User: My target is an HMA domain-containing protein from a Paceibacterota bacterium, and my binder is a 70-residue minibinder.

Target: MDESFFLKYSLQIKKQKDSKEEVLLLIKEKTGILLDDSMITLLKKNITFSVSSVIKQKLFQKDVSGILKENGYTIKL

Starting design: MTAEEILEILKEIFEDFKKRGGSDPKYFKEILLYFFKKHFKDYLSDEMLKLVEKTIDEFVKEIEEKQKKQ

Predicted complex (target, then binder):
Amino acid sequence: MDESFFLKYSLQIKKQKDSKEEVLLLIKEKTGILLDDSMITLLKKNITFSVSSVIKQKLFQKDVSGILKENGYTIKL
Amino acid sequence: MTAEEILEILKEIFEDFKKRGGSDPKYFKEILLYFFKKHFKDYLSDEMLKLVEKTIDEFVKEIEEKQKKQ
């Protein structure tokens, strides 16, 4: 196992963290709802919410599905 | 990062390791645990650590069984 192997996955982890931060910011800017890292799971372009039903209802009332779809994401229920 | 996101990355590492023809399963385990602790230290809970260790042990078992067939 060499340094290029570790570097590849270190960069992938950094990219994953950056992509999640962008999604959280997009949701905050478009809906006003502040979520933290534990409240979403991002796998490629698929987003899952791990939030209370109250927060989930507020997100859908603000059209989070449409906002994320316009930005190339899919919500998995 | 969530557990599911971390496990997906670990799975990708395991698949890449298999494509390279494999090496010593014990060495692979040691390297993967080192990499995990280095990059996910801030996300380590007892639950997440147990899940990662279980997943790594399953990877090692699969490699060992493949080597027996050769």

How does the binder sit?

Reply: Every structure and outcome here is a computed prediction, not a measurement. In the binder's first helix, I13 and D16 lie against target F5 and Y9, with D16 forming a salt bridge to target K8. In its second helix, F35 rests on target F6, Y9 and I13. Near its N-terminus, T2 hydrogen-bonds to target T41 and E5 pairs with target K20.

User: I'm considering F to Y at position 17 with Y to E at position 27. Is predicted binding better or worse?

Reply: Better; this design becomes the baseline. In the first helix, Y17 meets target M1, whereas F17 has no steady partner. In the second, E27 gives up the tyrosine's glancing touch on that methionine. Binder Y34 also gains contact with target F6. Either substitution could be responsible.

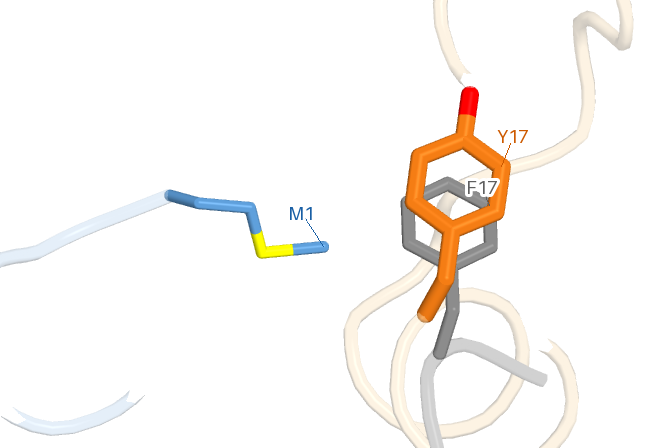
F to Y at position 17 beside target M1, with the old side chain gray, the new one orange and target residues blue. Throughout, dashed lines are the polar contacts of just the one model drawn; only those that persist from model to model count as bonds in the text.

User: Which way does predicted binding move with E to G at position 8, I to V at position 31 and F to E at position 35?

Reply: Sharply downward, so the baseline stays. G8 loses target L43, and V31 loses target M1. Binder F35 covers target F6, Y9, S10 and I13, but E35 keeps only F6. A charge on this largely hydrophobic patch is probably costly, though glycine may also weaken the first helix.

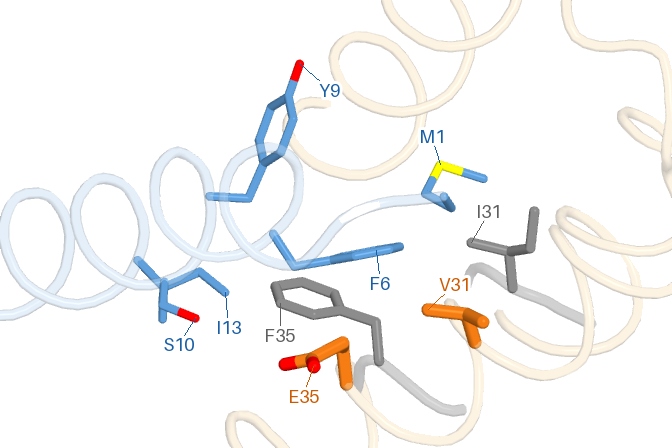
F to E at position 35 and I to V at position 31, with target M1, F6, Y9, S10 and I13.

User: Is the binder worse after T to N at position 2 and L to K at position 7?

Reply: No, predicted binding is about the same, and the baseline is unchanged. In the N-terminal loop, asparagine preserves threonine's hydrogen bond to target T41. Position 7, in the first helix, has no steady target contact with either side chain.

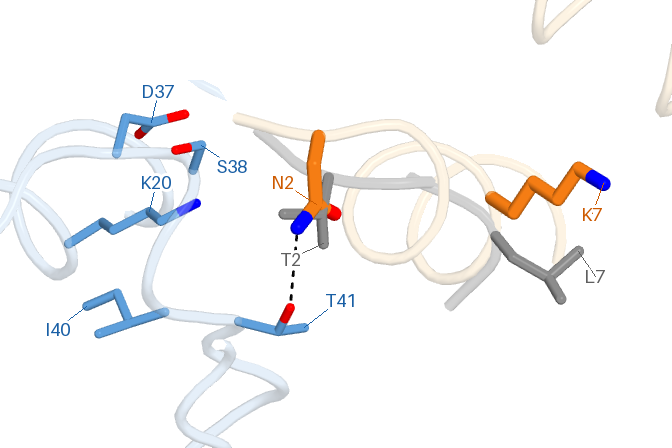
T to N at position 2 and L to K at position 7, with target K20, D37, I40 and T41.

User: Do I to F at position 13, D to V at position 16 and F to M at position 36 improve or worsen binding?

Reply: They worsen predicted binding greatly and are dropped. The design has no reliable placement, so its contacts are unknown. In the baseline, binder I13 and D16 lie on target F5 and Y9, and binder F36 touches target I13. Valine cannot reproduce aspartate's bonds to target K8 and Y9, and phenylalanine may crowd position 13.

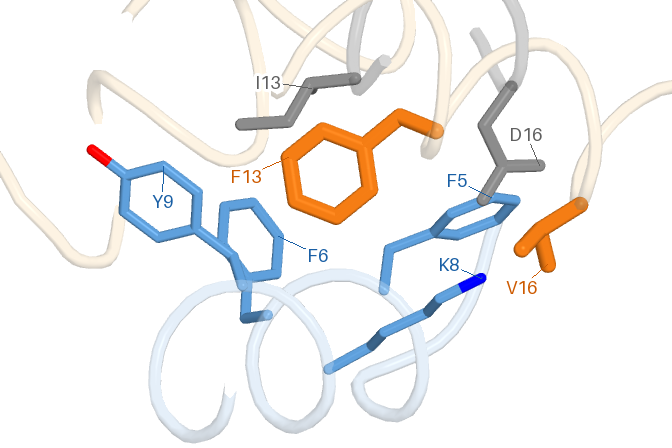
I to F at position 13 and D to V at position 16, with target F5, F6, K8 and Y9.

User: Does a design with E to F at position 8, H to Q at position 39 and K to I at position 66 bind better or worse?

Reply: Better in the prediction, making it the new baseline. F8 extends the contact with target L43 to K44. In the second helix, H39 only grazes the target, while Q39 lies against target I13 and hydrogen-bonds to K17, which may suit its flexible amide. Position 66, in the third helix, stays off the interface. No single substitution can take the credit.

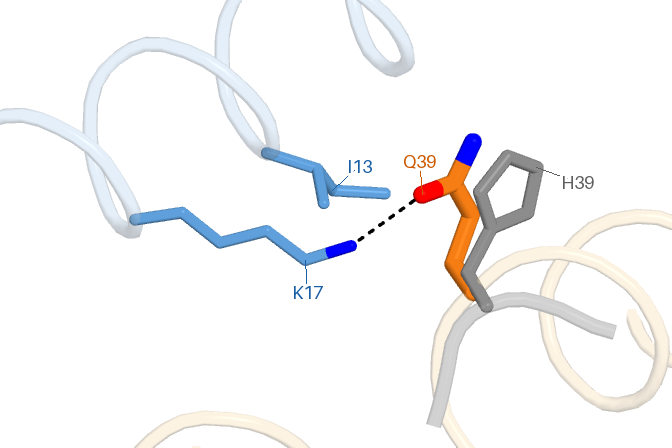
H to Q at position 39 with target I13 and K17, the old binder overlaid on the new pose.

User: Where does binding go with F to A at position 8 and L to M at position 32?

Reply: Upward, as modelled, and both carry forward. A8 merely brushes target L43, giving up the ring's packing against L43 and K44, which suggests that packing is dispensable. Neither residue at position 32 steadily touches the target. The contacts don't explain the gain.

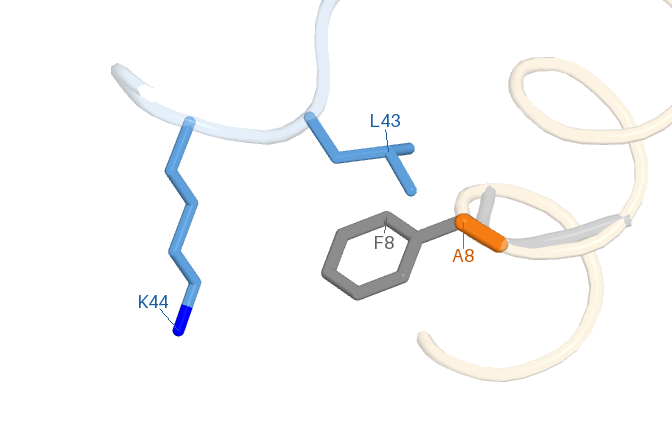
F to A at position 8 beside target L43 and K44.

User: Is binding weaker after T to N at position 2, R to Q at position 20 and K to N at position 69?

Reply: Yes, it is predicted to be far weaker, so the baseline holds. N2 still bonds to target T41, and position 69 remains out of contact. Binder R20 spans target M1 and F5, but the shorter Q20 keeps only F5. Binder E27 also loses a hydrogen bond it makes in the baseline to the backbone of target M1. A looser hold on the target's N-terminus may contribute.

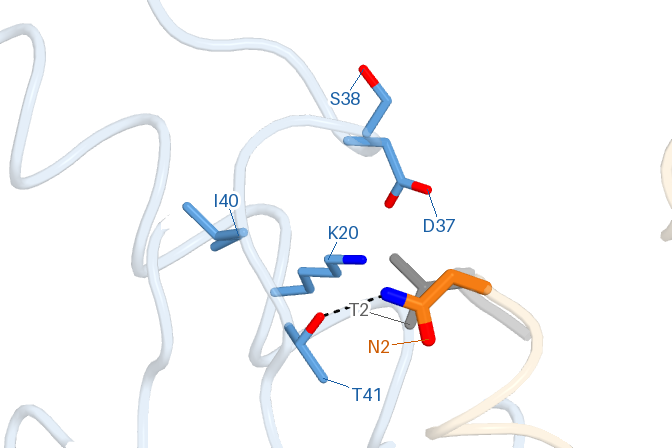
T to N at position 2 with target K20, D37, S38, I40 and T41.

User: Do L to K at position 7, I to L at position 9 and D to E at position 16 help or hurt?

Reply: They hurt predicted binding and aren't kept. Position 7 stays unengaged, while position 9 shifts from target I13 and Q16 to Y9 and I13. E16 still touches target F5 and Y9 but loses the salt bridge to K8 and hydrogen bond to Y9. Glutamate's extra length probably misplaces the charge.

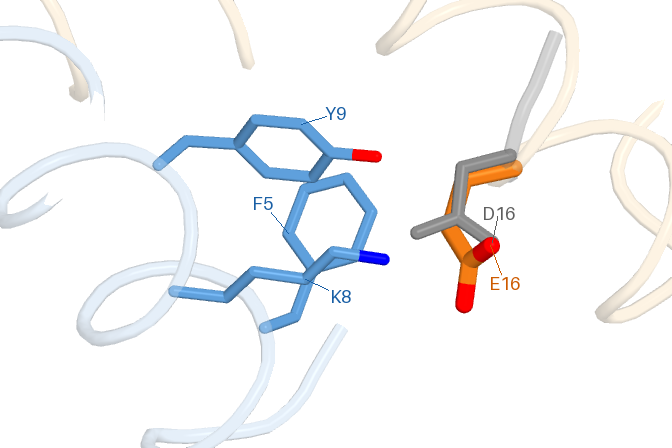
D to E at position 16 with target F5, K8 and Y9.

User: I'm weighing T to N at position 2 with I to L at position 9. Is it better or worse than the baseline?

Reply: Far worse; predicted binding drops, and the baseline remains. N2 keeps target T41 and adds hydrogen bonds to D37 and I40. L9 keeps target I13 but loses Q16, and binder I31 and Q39 lose packing elsewhere. The added bonds apparently fail to compensate.

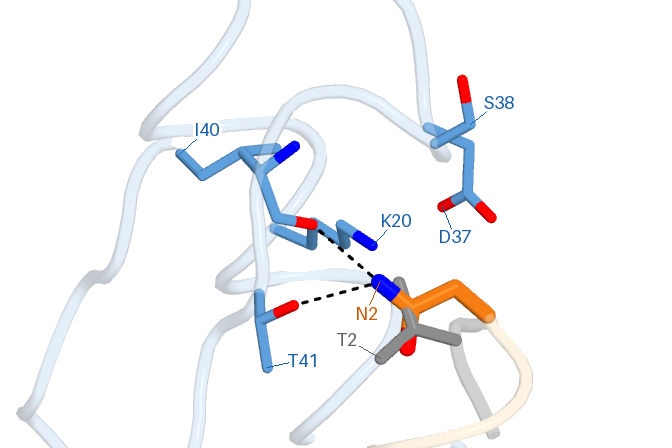
T to N at position 2 near target D37, I40 and T41.

User: Which direction does binding take with T to N at position 2, D to E at position 16 and D to E at position 42?

Reply: Downward in the prediction, so none is kept. N2 adds a bond to the backbone of target I40, and position 42 has no steady partner either way. E16 again loses the polar links to target K8 and Y9, strengthening the inference that length matters here.

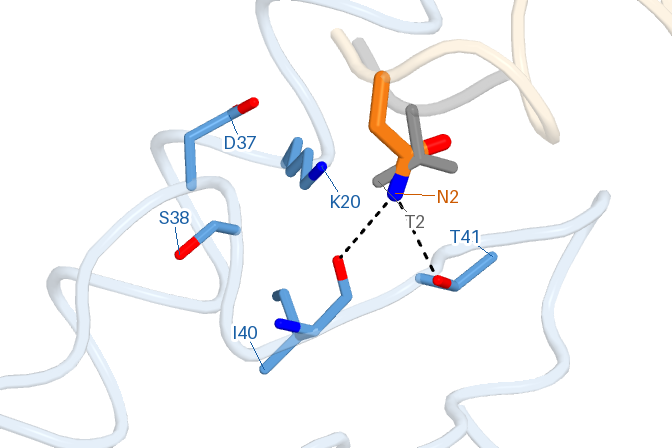
T to N at position 2 beside target S38, I40 and T41.

User: Is the binder worse with M to F at position 1 and Y to W at position 43?

Reply: Yes, it is expected to bind worse, and the baseline stands. F1 keeps methionine's contacts and adds target I13. In the second helix, W43 touches target K17 and D37 but lacks tyrosine's hydrogen bond to K17. That bond may matter more than added bulk, though the substitutions aren't separated.

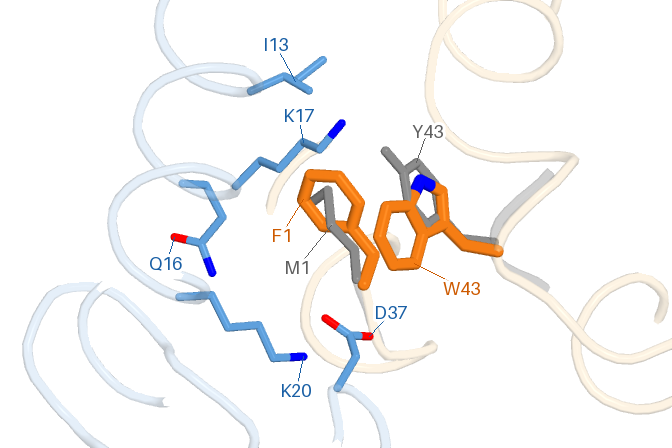
M to F at position 1 and Y to W at position 43, with target I13, Q16, K17, K20 and D37.

User: Can you tell me whether E to I at position 12, Y to F at position 34 and F to L at position 35 improve or worsen binding?

Reply: They worsen predicted binding severely and are discarded. No dependable pose emerges, leaving only the old contacts as clues. Isoleucine cannot make binder E12's side-chain hydrogen bond to target Q12. Binder Y34 rests on target F6, and leucine may cover target F6, Y9 and I13 less well than binder F35 does.

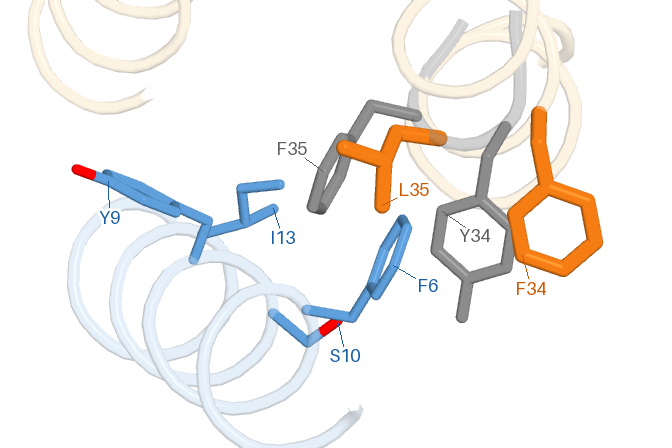
F to L at position 35 and Y to F at position 34, overlaid on the baseline pose, with target F6, Y9, S10 and I13.

User: How does binding shift with E to D at position 5, E to A at position 12 and D to H at position 16?

Reply: Steeply downward, as computed, so the baseline stays. The new placement is uncertain. The original first-helix acids bond to target K20, Q12 and K8, respectively. Shortening one and removing the other two charges plausibly disrupts this row of polar contacts.

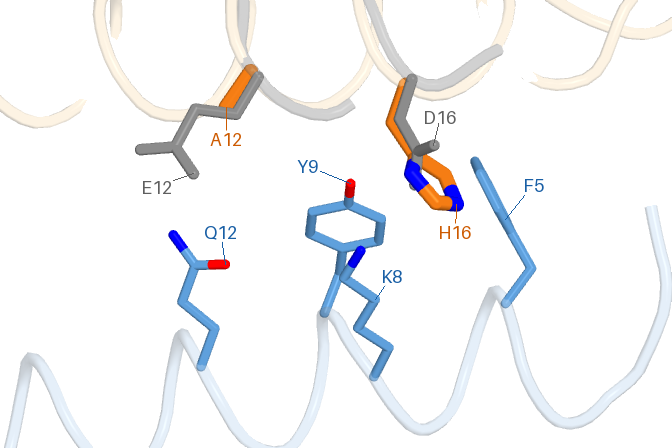
D to H at position 16 and E to A at position 12, overlaid on the baseline pose, with target F5, K8, Y9 and Q12.

User: Does binding fall after T to N at position 2 and K to D at position 11?

Reply: Yes, predicted binding falls a long way, and neither carries forward. N2 bonds to target I40 as well as T41, while position 11 has no steady contact before or after. Elsewhere, binder R20 and E27 lose target M1. Aspartate might destabilize the first helix, but the direct contacts don't explain the drop.

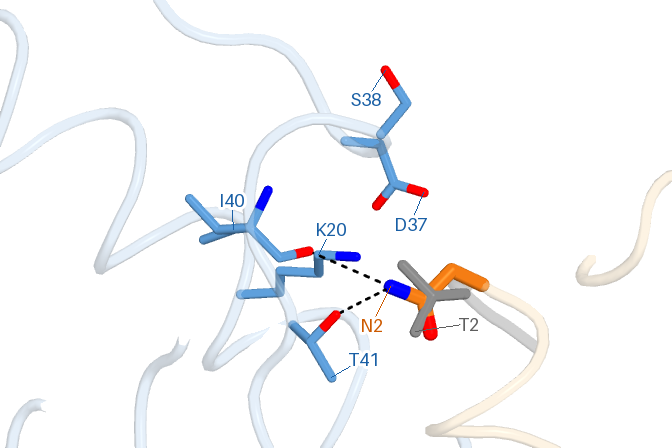
T to N at position 2 with target K20, I40 and T41.

User: Do F to L at position 59 and Q to V at position 67 strengthen or weaken binding?

Reply: They greatly weaken it in the prediction, leaving the baseline in place. Both positions lie in the third helix, without steady target contacts in either design. Yet binder M1 loses target Q16 and K17. The effect is presumably indirect, perhaps through poorer support for the binding helices.

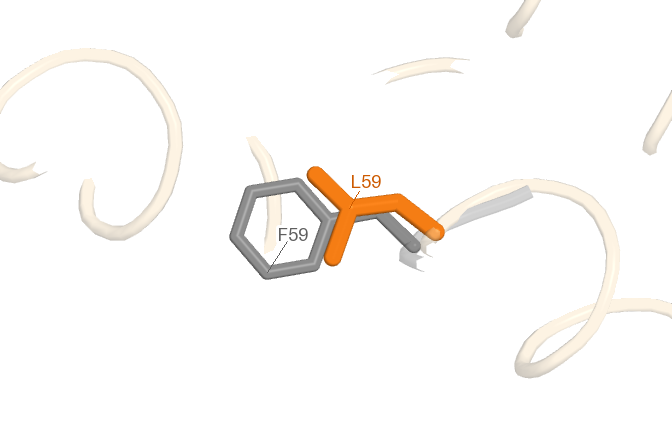
F to L at position 59, with no target residue close enough to draw.

User: Is a design with I to K at position 13 and Y to V at position 34 better or worse?

Reply: Far worse in predicted binding, so it is set aside. It has no trustworthy pose. Lysine puts a charge where isoleucine meets target F5 and Y9, and valine may be too short to reach target F6 as tyrosine does. Either could undermine packing on these aromatic rings.

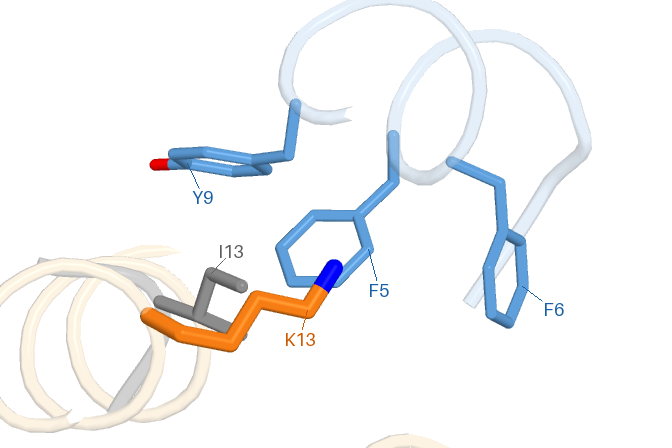
I to K at position 13, overlaid on the baseline pose, with target F5, F6 and Y9.

User: Which design is best overall?

Reply: The current baseline: MTAEEILAILKEIFEDYKKRGGSDPKEFKEIMLYFFKKQFKDYLSDEMLKLVEKTIDEFVKEIEEIQKKQ

It carries A8, Y17, E27, M32, Q39 and I66. Its modelled interface is confident, and it is predicted to bind far better than the starting design.

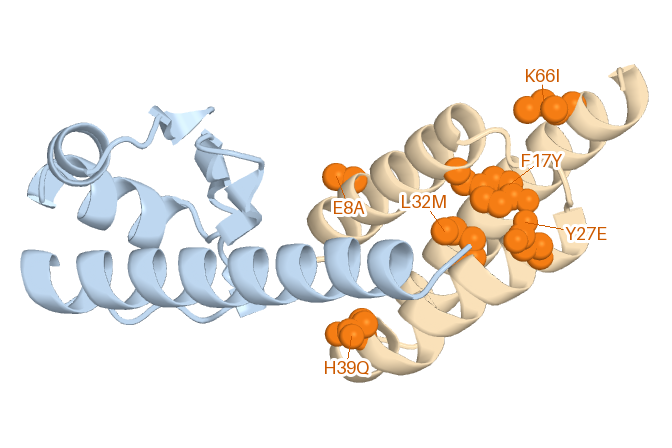
The final complex, target pale blue and binder pale orange, with side chains that differ from the start as orange spheres.

User: What does this target want from a binder?

Reply: The predictions favor hydrophobic cover for target F5, F6, Y9 and I13, supplied by binder isoleucines at 9, 13 and 31 and aromatic rings at 34, 35 and 40. Binder Y17 and R20 cover target M1, and binder Q39 adds contact with target I13.

Around that patch, they favor well-placed polar groups: aspartate at 16 for target K8 and Y9, glutamates at 5 and 12 for target K20 and Q12, threonine at 2 for target T41, and tyrosine at 43 for target K17. Alanine suffices at 8.

Because the substitutions come in groups, these preferences are inferences. The predictions argue against charges at binder positions 13 and 35, a longer acid at 16, and assuming that extra contacts always help or that residues away from the interface are free to change.